Designing a minibinder against Campylobacter KdsC

The target is the 3-deoxy-D-manno-octulosonate 8-phosphate phosphatase KdsC from Campylobacter, and the binder is a helical protein of 91 residues. All structures and outcomes here are predictions drawn from modeled complexes, not measurements.

Target sequence: MIEIIFLDVDGCLSDGGIYKTNSGDEFKRFDVKDGFGVEQWNKMGKLTAIITGKSSTIVEQRAKELGIKYCFQGVKDKLAKAGEILELEGLSWENTAAIGDDFNDMRLLSKVALSFCPNDAHELVKPSIRLSKNGGHGAVRQMIEIIIDRSNLKDEWMKRWL

Starting design: QLKKEERKEFIKEMEAAYKKMKEENKDNQDSEYFFNFLKIFKKYLGNTPSGKEIYSFSEEELKKYGFDPNPDISELYYAYFLKLKEKLEKQ

Predicted structure:
């Protein structure tokens, strides 16, 4: 049973856009449907983790909003960090899903039990499932709902919305 | 179940780790502080608290422990610890 989802930010939770102002401010756009999905997944007692090579206070704030337990930024070896999280949680790779959109995610995607990419991910990314939604536009929500359907958790999931 | 001497060690380690995290990691830029904090739960309890446990706090309970109604996740885990500490001190 999937217990933890490893989330990529740029191109998965976000659309991968780089948004800057002339004054040097940065922003990211996140999808509200993805946010509700992640939040409810976590409130069911499941886990999410962000592991990213970049560092952004915007990402840290989003993780807090959604109840994402682990937010590791500035990480060079995503697979090694994911393994440390699993050891702490007493989980195995059989309990894992991940979403990623580019080559730097491939080692993690190849290791997890169920891997996903958004529809607009690089064409050579070959996960278990390529989603029909784009990054930052419902892909993460779609992934979570697929996991729920495969895990026979739909009744518990639906109670969170009704 | 914690033995009496382990309870004192657990409480001491949790309070010290939380204080260190809030003093040295004010901007939450180094996730290793929170990760090391969670390891103390694992060391003494054999696991870390679940999302169901840490998101179950009412606004009143959070105020009781000195938190606003929208605490960050490290504050939620510390609130969980404070609730557990109360139980341990009554035994």
């Amino acid at each position: 049973m999937i217990e933890i989802i490893f989330l990529d930010v740029d191109g998965c939770l976000s659309d991968g856009g780089i948004y800057k102002t002339n004054s040097g401010d940065e922003f990211k756009r996140f999808d509200v449907k993805d946010g509700f999905g992640v939040e409810q997944w976590n409130k069911m007692g499941k886990l999410t983790a962000i592991i990213t090579g970049k560092s952004s206070t915007i990402v840290e704030q989003r993780a807090k909003e959604l109840g994402i337990k682990y937010c590791f930024q500035g990480v060079k070896d995503k697979l090694a960090k994911a393994g440390e999280i699993l050891e702490l949680e007493g989980l195995s790779w059989e309990n894992t899903a991940a979403i990623g959109d580019d080559f730097n995610d491939m080692r993690l995607l190849s290791k997890v039990a169920l891997s996903f990419c958004p529809n607009d991910a690089h064409e050579l990314v070959k996960p278990s499932i390529r989603l029909s939604k784009n990054g930052g536009h419902g892909a993460v929500r779609q992934m979570i709902e697929i996991i729920i359907d495969r895990s026979n958790l739909k009744d518990e999931w639906m109670k969170r919305w009704l | 179940q914690l033995k009496k001497e382990e309870r004192k060690e657990f409480i001491k380690e949790m309070e010290a780790a939380y204080k260190k995290m809030k003093e040295e990691n004010k901007d939450n830029q180094d996730s290793e502080y929170f990760f090391n904090f969670l390891k103390i739960f694992k060391k003494y309890l054999g696991n870390t608290p679940s999302g169901k446990e840490i998101y179950s706090f009412s606004e009143e309970e959070l105020k009781k422990y000195g938190f606003d109604p929208n605490p960050d996740i490290s504050e939620l885990y510390y609130a969980y610890f404070l609730k557990l500490k109360e139980k341990l001190e009554k035994q």

The starting design lays its second helix across a target strand and a neighboring helix. Binder S31, F35, L38 and K42 cover a largely hydrophobic patch that includes target Y70, F72, I85 and L88, while binder E32 forms a salt bridge with target K81. Binder T48, P49, I73 and Y77 gather around target K69, and binder K52 and Y55 rest on target M44 and G67, respectively.

Trial 1. The replacement E32L changes the second-helix glutamate that pairs with target K81 and lies near the like-charged E84. The variant is predicted to bind worse than the starting design. The model cannot place it reliably, perhaps because leucine offers no polar partner to this charged surface.

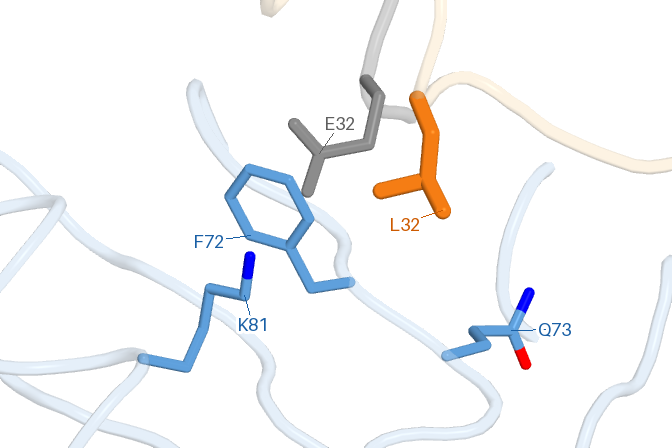
Binder E32L near target F72, Q73 and K81, with the old side chain gray, the new one orange and target residues blue. The close-ups each come from a single predicted structure, whose polar contacts are dashed; only those that persist from model to model count as bonds in the text.

Trial 2. S31Q lengthens the neighboring serine, which sits against target F72. By the model, this design is less likely to bind. No dependable pose emerges, and one possibility is that glutamine needs more room than the site allows.

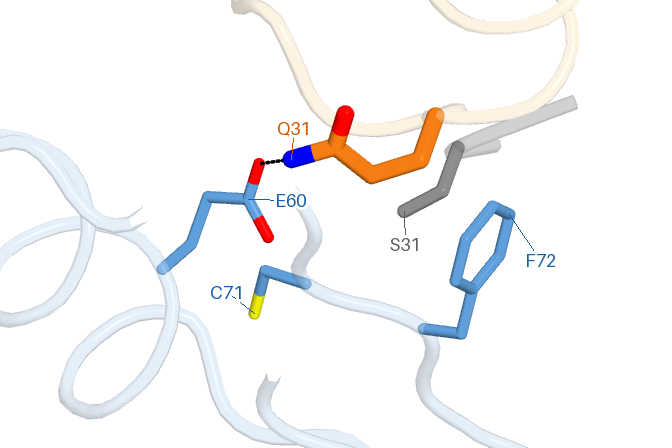
Binder S31Q with target E60, C71 and F72.

Trial 3. G51A adds a methyl group in the third helix, where glycine makes no steady contact with the target. The replacement is expected to help, and the variant becomes the best design so far. A51 packs against target G67 and K69. Elsewhere, binder P71 gains a backbone hydrogen bond to target K64 and binder I73 meets target E60 and K64, while contacts with target I85 and E89 lapse. Alanine probably fills a small gap, and it also favors a helix more than glycine does.

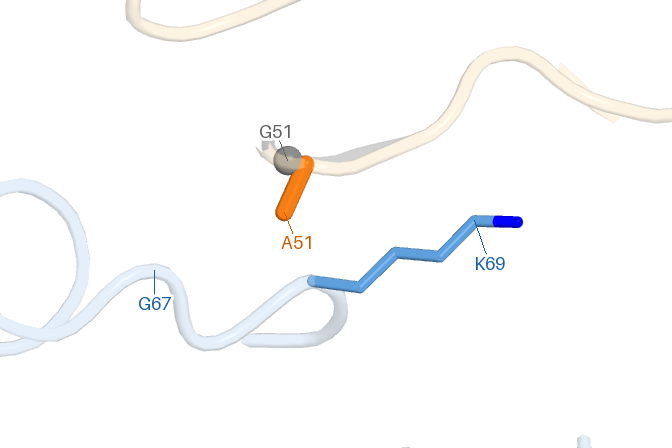
Binder G51A with target G67 and K69, the old binder overlaid on the new pose.

Trial 4. D72N removes the charge from a loop residue that only grazes target E60 and K64. Predicted binding is about the same, so the aspartate stays. Asparagine brushes the same residues, and binder F34 gains contact with target Y70. The charge here seems to matter little.

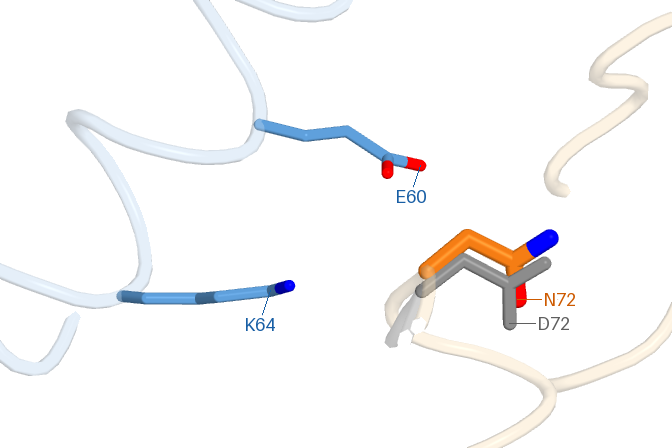
Binder D72N beside target E60 and K64.

Trial 5. F35K and I73L come together. Binder F35 lies on target F72, E84 and L88, and binder I73, in the fifth helix, lies on target E60 and K64. The pair is expected to hurt badly and is dropped. The model finds no convincing pose. Putting a lysine charge against a hydrophobic patch is a plausible cause, but the two effects cannot be separated.

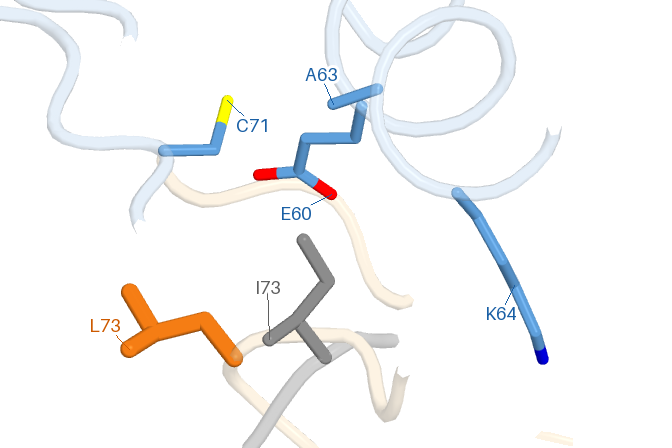
Binder I73L with target E60, A63, K64 and C71.

Trial 6. D27N and N28G alter the loop before the second helix, where D27 has no steady target contact and N28 just brushes target S55. This variant is more likely to bind, by the model, and is now the best design so far, carrying both replacements along with A51. Neither new residue holds on to the target, but binder F34 and F35 gain packing on target Y70, while binder Y55 leaves target A63. The loop may let the helix settle differently, though the contacts do not show why or which replacement matters.

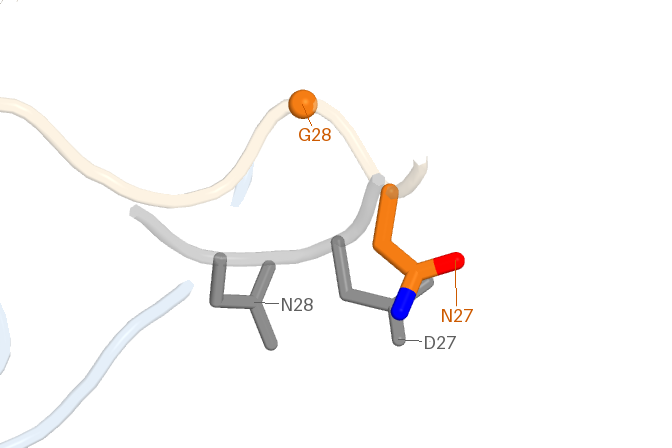
Binder D27N and N28G, the old binder overlaid on the new pose, with no target residue near enough to draw.

Trial 7. Y55F takes the hydroxyl from a third-helix tyrosine that packs on target K64 and G67 and hydrogen-bonds to the backbone of target I68. The prediction is for worse binding. The binder shifts, and F55 lies on target E60, K64 and C71 without that bond. New polar contacts form with target K69 and E89, but the second helix loses contacts with target Y70, F72 and K81. The hydroxyl likely helps fix the binder's position.

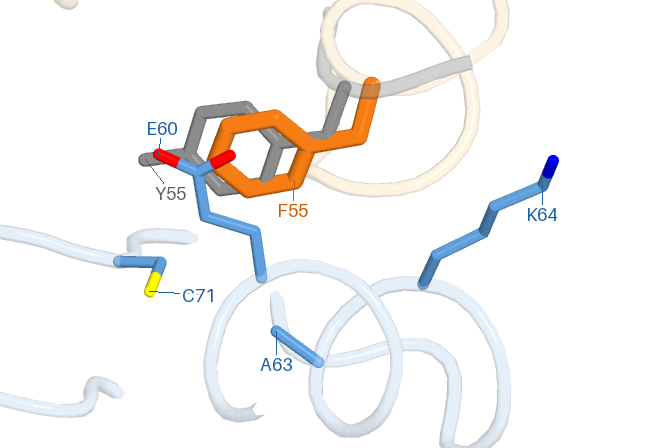
Binder Y55F with target E60, A63, K64 and C71, the old binder overlaid on the new pose.

Trial 8. E32I replaces the partner of target K81, and A51R replaces the alanine tucked against target G67 and K69. Together they make the design far less likely to bind, by the model. No reliable pose is found. Either could be responsible: isoleucine is hydrophobic like the leucine of trial 1, and arginine brings bulk and positive charge next to a target lysine.

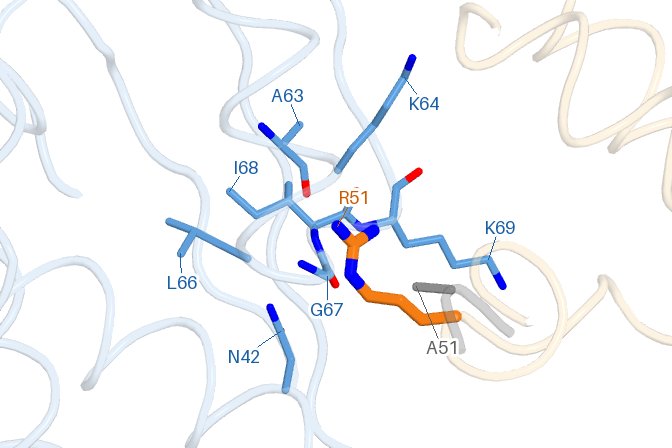
Binder A51R with target residues including K64, G67, I68 and K69, the variant overlaid on the earlier design's pose.

Trial 9. T48V swaps a hydroxyl for a methyl group in a loop residue that hydrogen-bonds to target K69 and packs on target L88. The model expects this to hurt. Valine keeps the packing but loses the bond, and the pose moves. Binder Y77 picks up target K69, while binder F34 comes away from target Y70, C71 and F72. Since the two side chains are similar in shape, the hydroxyl is probably what counts.

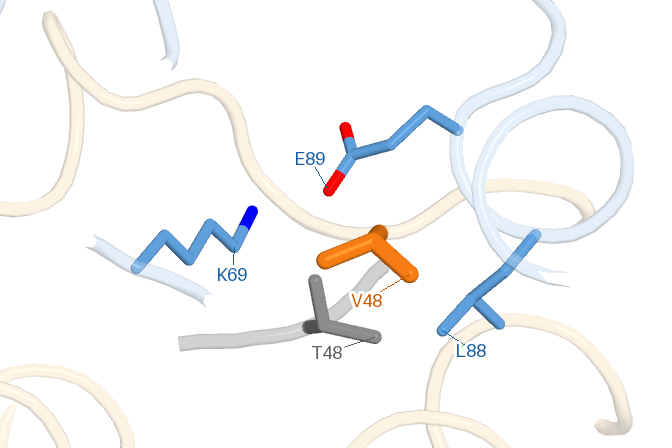
Binder T48V with target K69, L88 and E89.

Trial 10. F34Q puts a polar side chain in place of the second-helix ring lying on target Y70, C71 and F72. The variant is predicted to bind far better and takes over as the best design so far. Q34 still packs on target F72 and adds a hydrogen bond to the backbone of target C71. Binder L38 reaches target F72, T48 bonds to target Y70, and Y55 regains target A63. Binder F35 leaves target Y70, and E32 moves away from target K81 and E84, so that salt bridge appears dispensable here. Glutamine's amide likely satisfies an exposed backbone group on the strand, which phenylalanine cannot do.

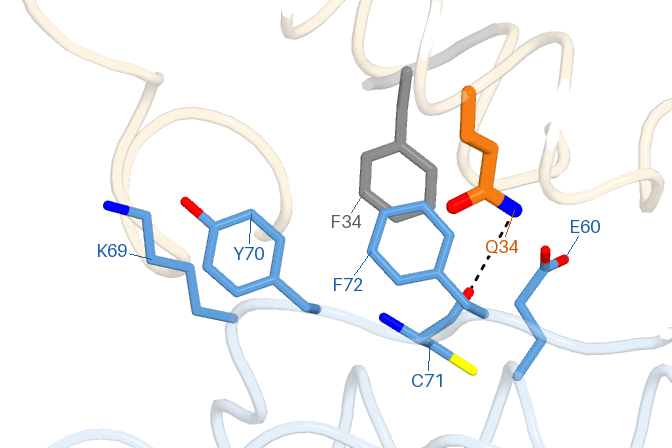
Binder F34Q with target E60, K69, Y70, C71 and F72.

Trial 11. F35V shrinks the side chain spanning target F72, E84 and L88. Predicted binding hardly changes, and phenylalanine is retained. Valine reaches only target F72, and binder A51 loses contact with target K69. A smaller hydrophobic residue apparently suffices.

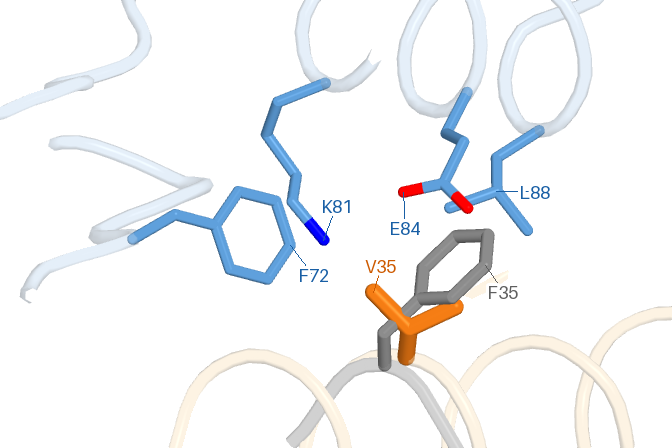
Binder F35V with target F72, K81, E84 and L88.

Trial 12. Q29L changes a loop glutamine that has no steady target contact. The replacement is expected neither to help nor to hurt, and is not kept. Leucine packs on target S55, S56, T57 and E60, but this polar surface may offer little reward for hydrophobic contact.

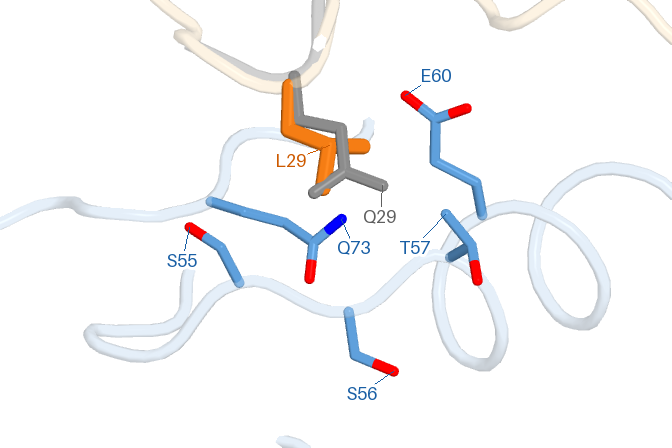
Binder Q29L with target S55, S56, T57, E60 and Q73.

Trial 13. Q29Y puts an aromatic ring at the same unengaged position. The design is about as likely to bind, by the model, so glutamine stays. Tyrosine covers the same target residues as leucine and hydrogen-bonds to the backbone of target T57, while binder S31 loses its bond to the backbone of target Q73. The gain and loss may offset each other.

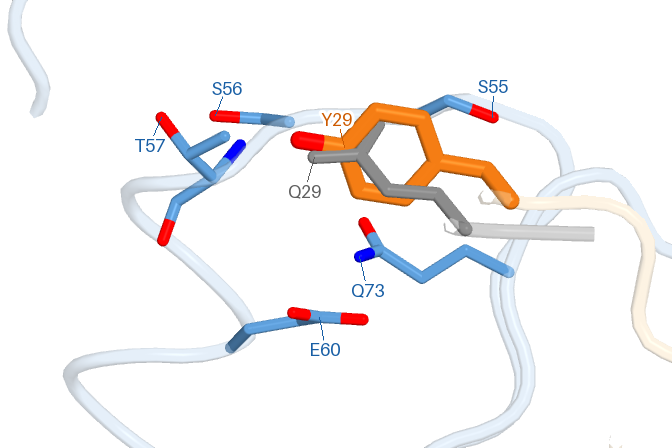
Binder Q29Y with target S55, S56, T57, E60 and Q73.

Trial 14. Q29G removes that free side chain altogether. Predicted binding is again level, and the best design so far is unchanged. Glycine only skims target S55 and Q73, and binder E32 returns to target K81 and E84. With such different residues faring alike, position 29 seems to contribute little.

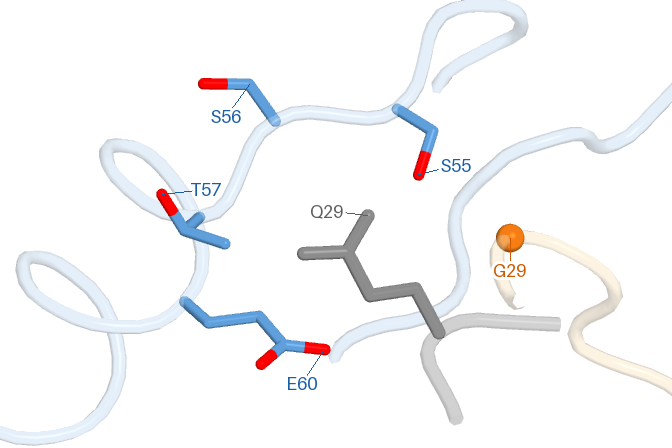
Binder Q29G with target S55, S56, T57 and E60.

Trial 15. A51D and I73R introduce charges where binder A51 meets target G67 and K69 and binder I73 now meets target E60 and C71. Much worse binding is predicted. The binder shifts, D51 has no steady contact, and R73 lies against target K69. Binder S31 takes over the bond to the target C71 backbone from Q34 but loses its own to target Q73, and binder L38 leaves target F72. Both sites may prefer nonpolar packing, although neither replacement is tested alone.

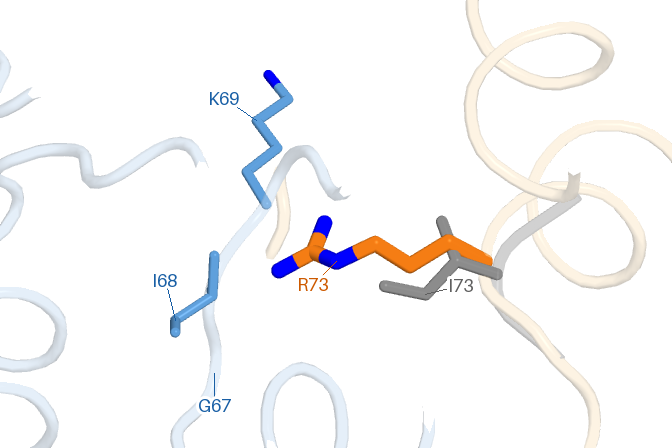
Binder I73R with target G67, I68 and K69, the old binder overlaid on the new pose.

Trial 16. L76Q makes a fifth-helix residue polar where it rests on target K64. This is expected to hurt, so leucine remains. Glutamine touches the same lysine, and the contacts alone do not explain the difference. Leucine may be a better match for the hydrocarbon stretch of the lysine side chain.

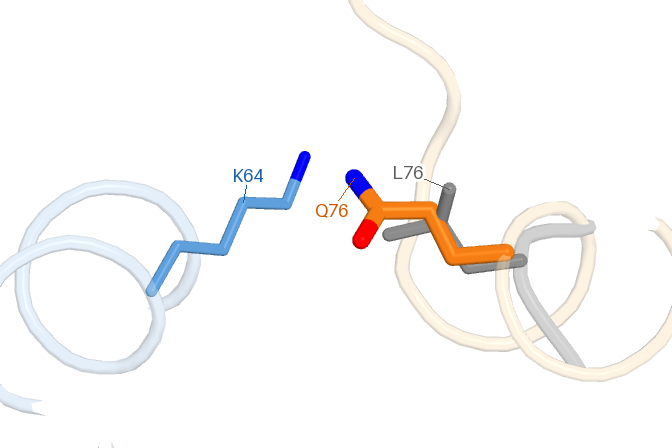
Binder L76Q against target K64.

The best design overall comes from trial 10 and carries D27N, N28G, F34Q and G51A. It is predicted to bind far better than the starting design, with a confidently modeled interface.

Final design: QLKKEERKEFIKEMEAAYKKMKEENKNGQDSEYQFNFLKIFKKYLGNTPSAKEIYSFSEEELKKYGFDPNPDISELYYAYFLKLKEKLEKQ

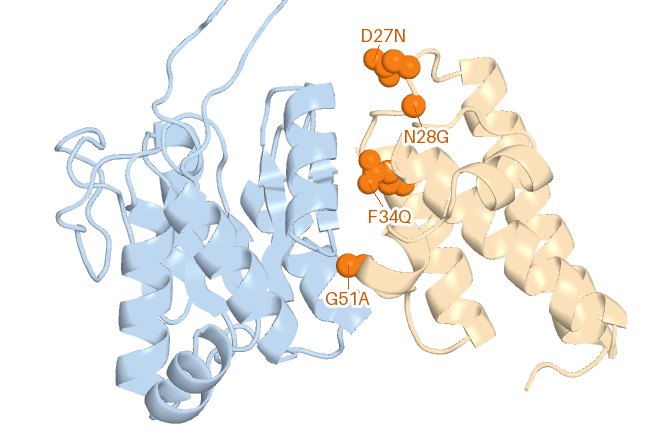
The whole final complex, with the target pale blue, the binder pale orange and side chains that differ from the start as orange spheres.

The predictions favor a binder that combines hydrophobic packing with well-placed hydrogen bonds. Binder F35 and L38, joined by K42 and T48, cover the patch formed by target Y70, F72 and L88, and valine also serves at binder position 35. The polar anchors are binder Q34 to the target C71 backbone, Y55 to the target I68 backbone, and T48 to target K69 and Y70, supported by bonds from binder S31, K42 and P71. The model favors small side chains at binder positions 31 and 51, leucine at 76 against target K64, and the N27 and G28 pair in the loop. Binder positions 29 and 72 tolerate the changes tried.

The predictions argue against removing the hydroxyls of binder T48 and Y55, lengthening S31 to glutamine, or making position 32 hydrophobic. They also discourage charges at binder positions 35, 51 and 73, though that evidence comes only from paired replacements.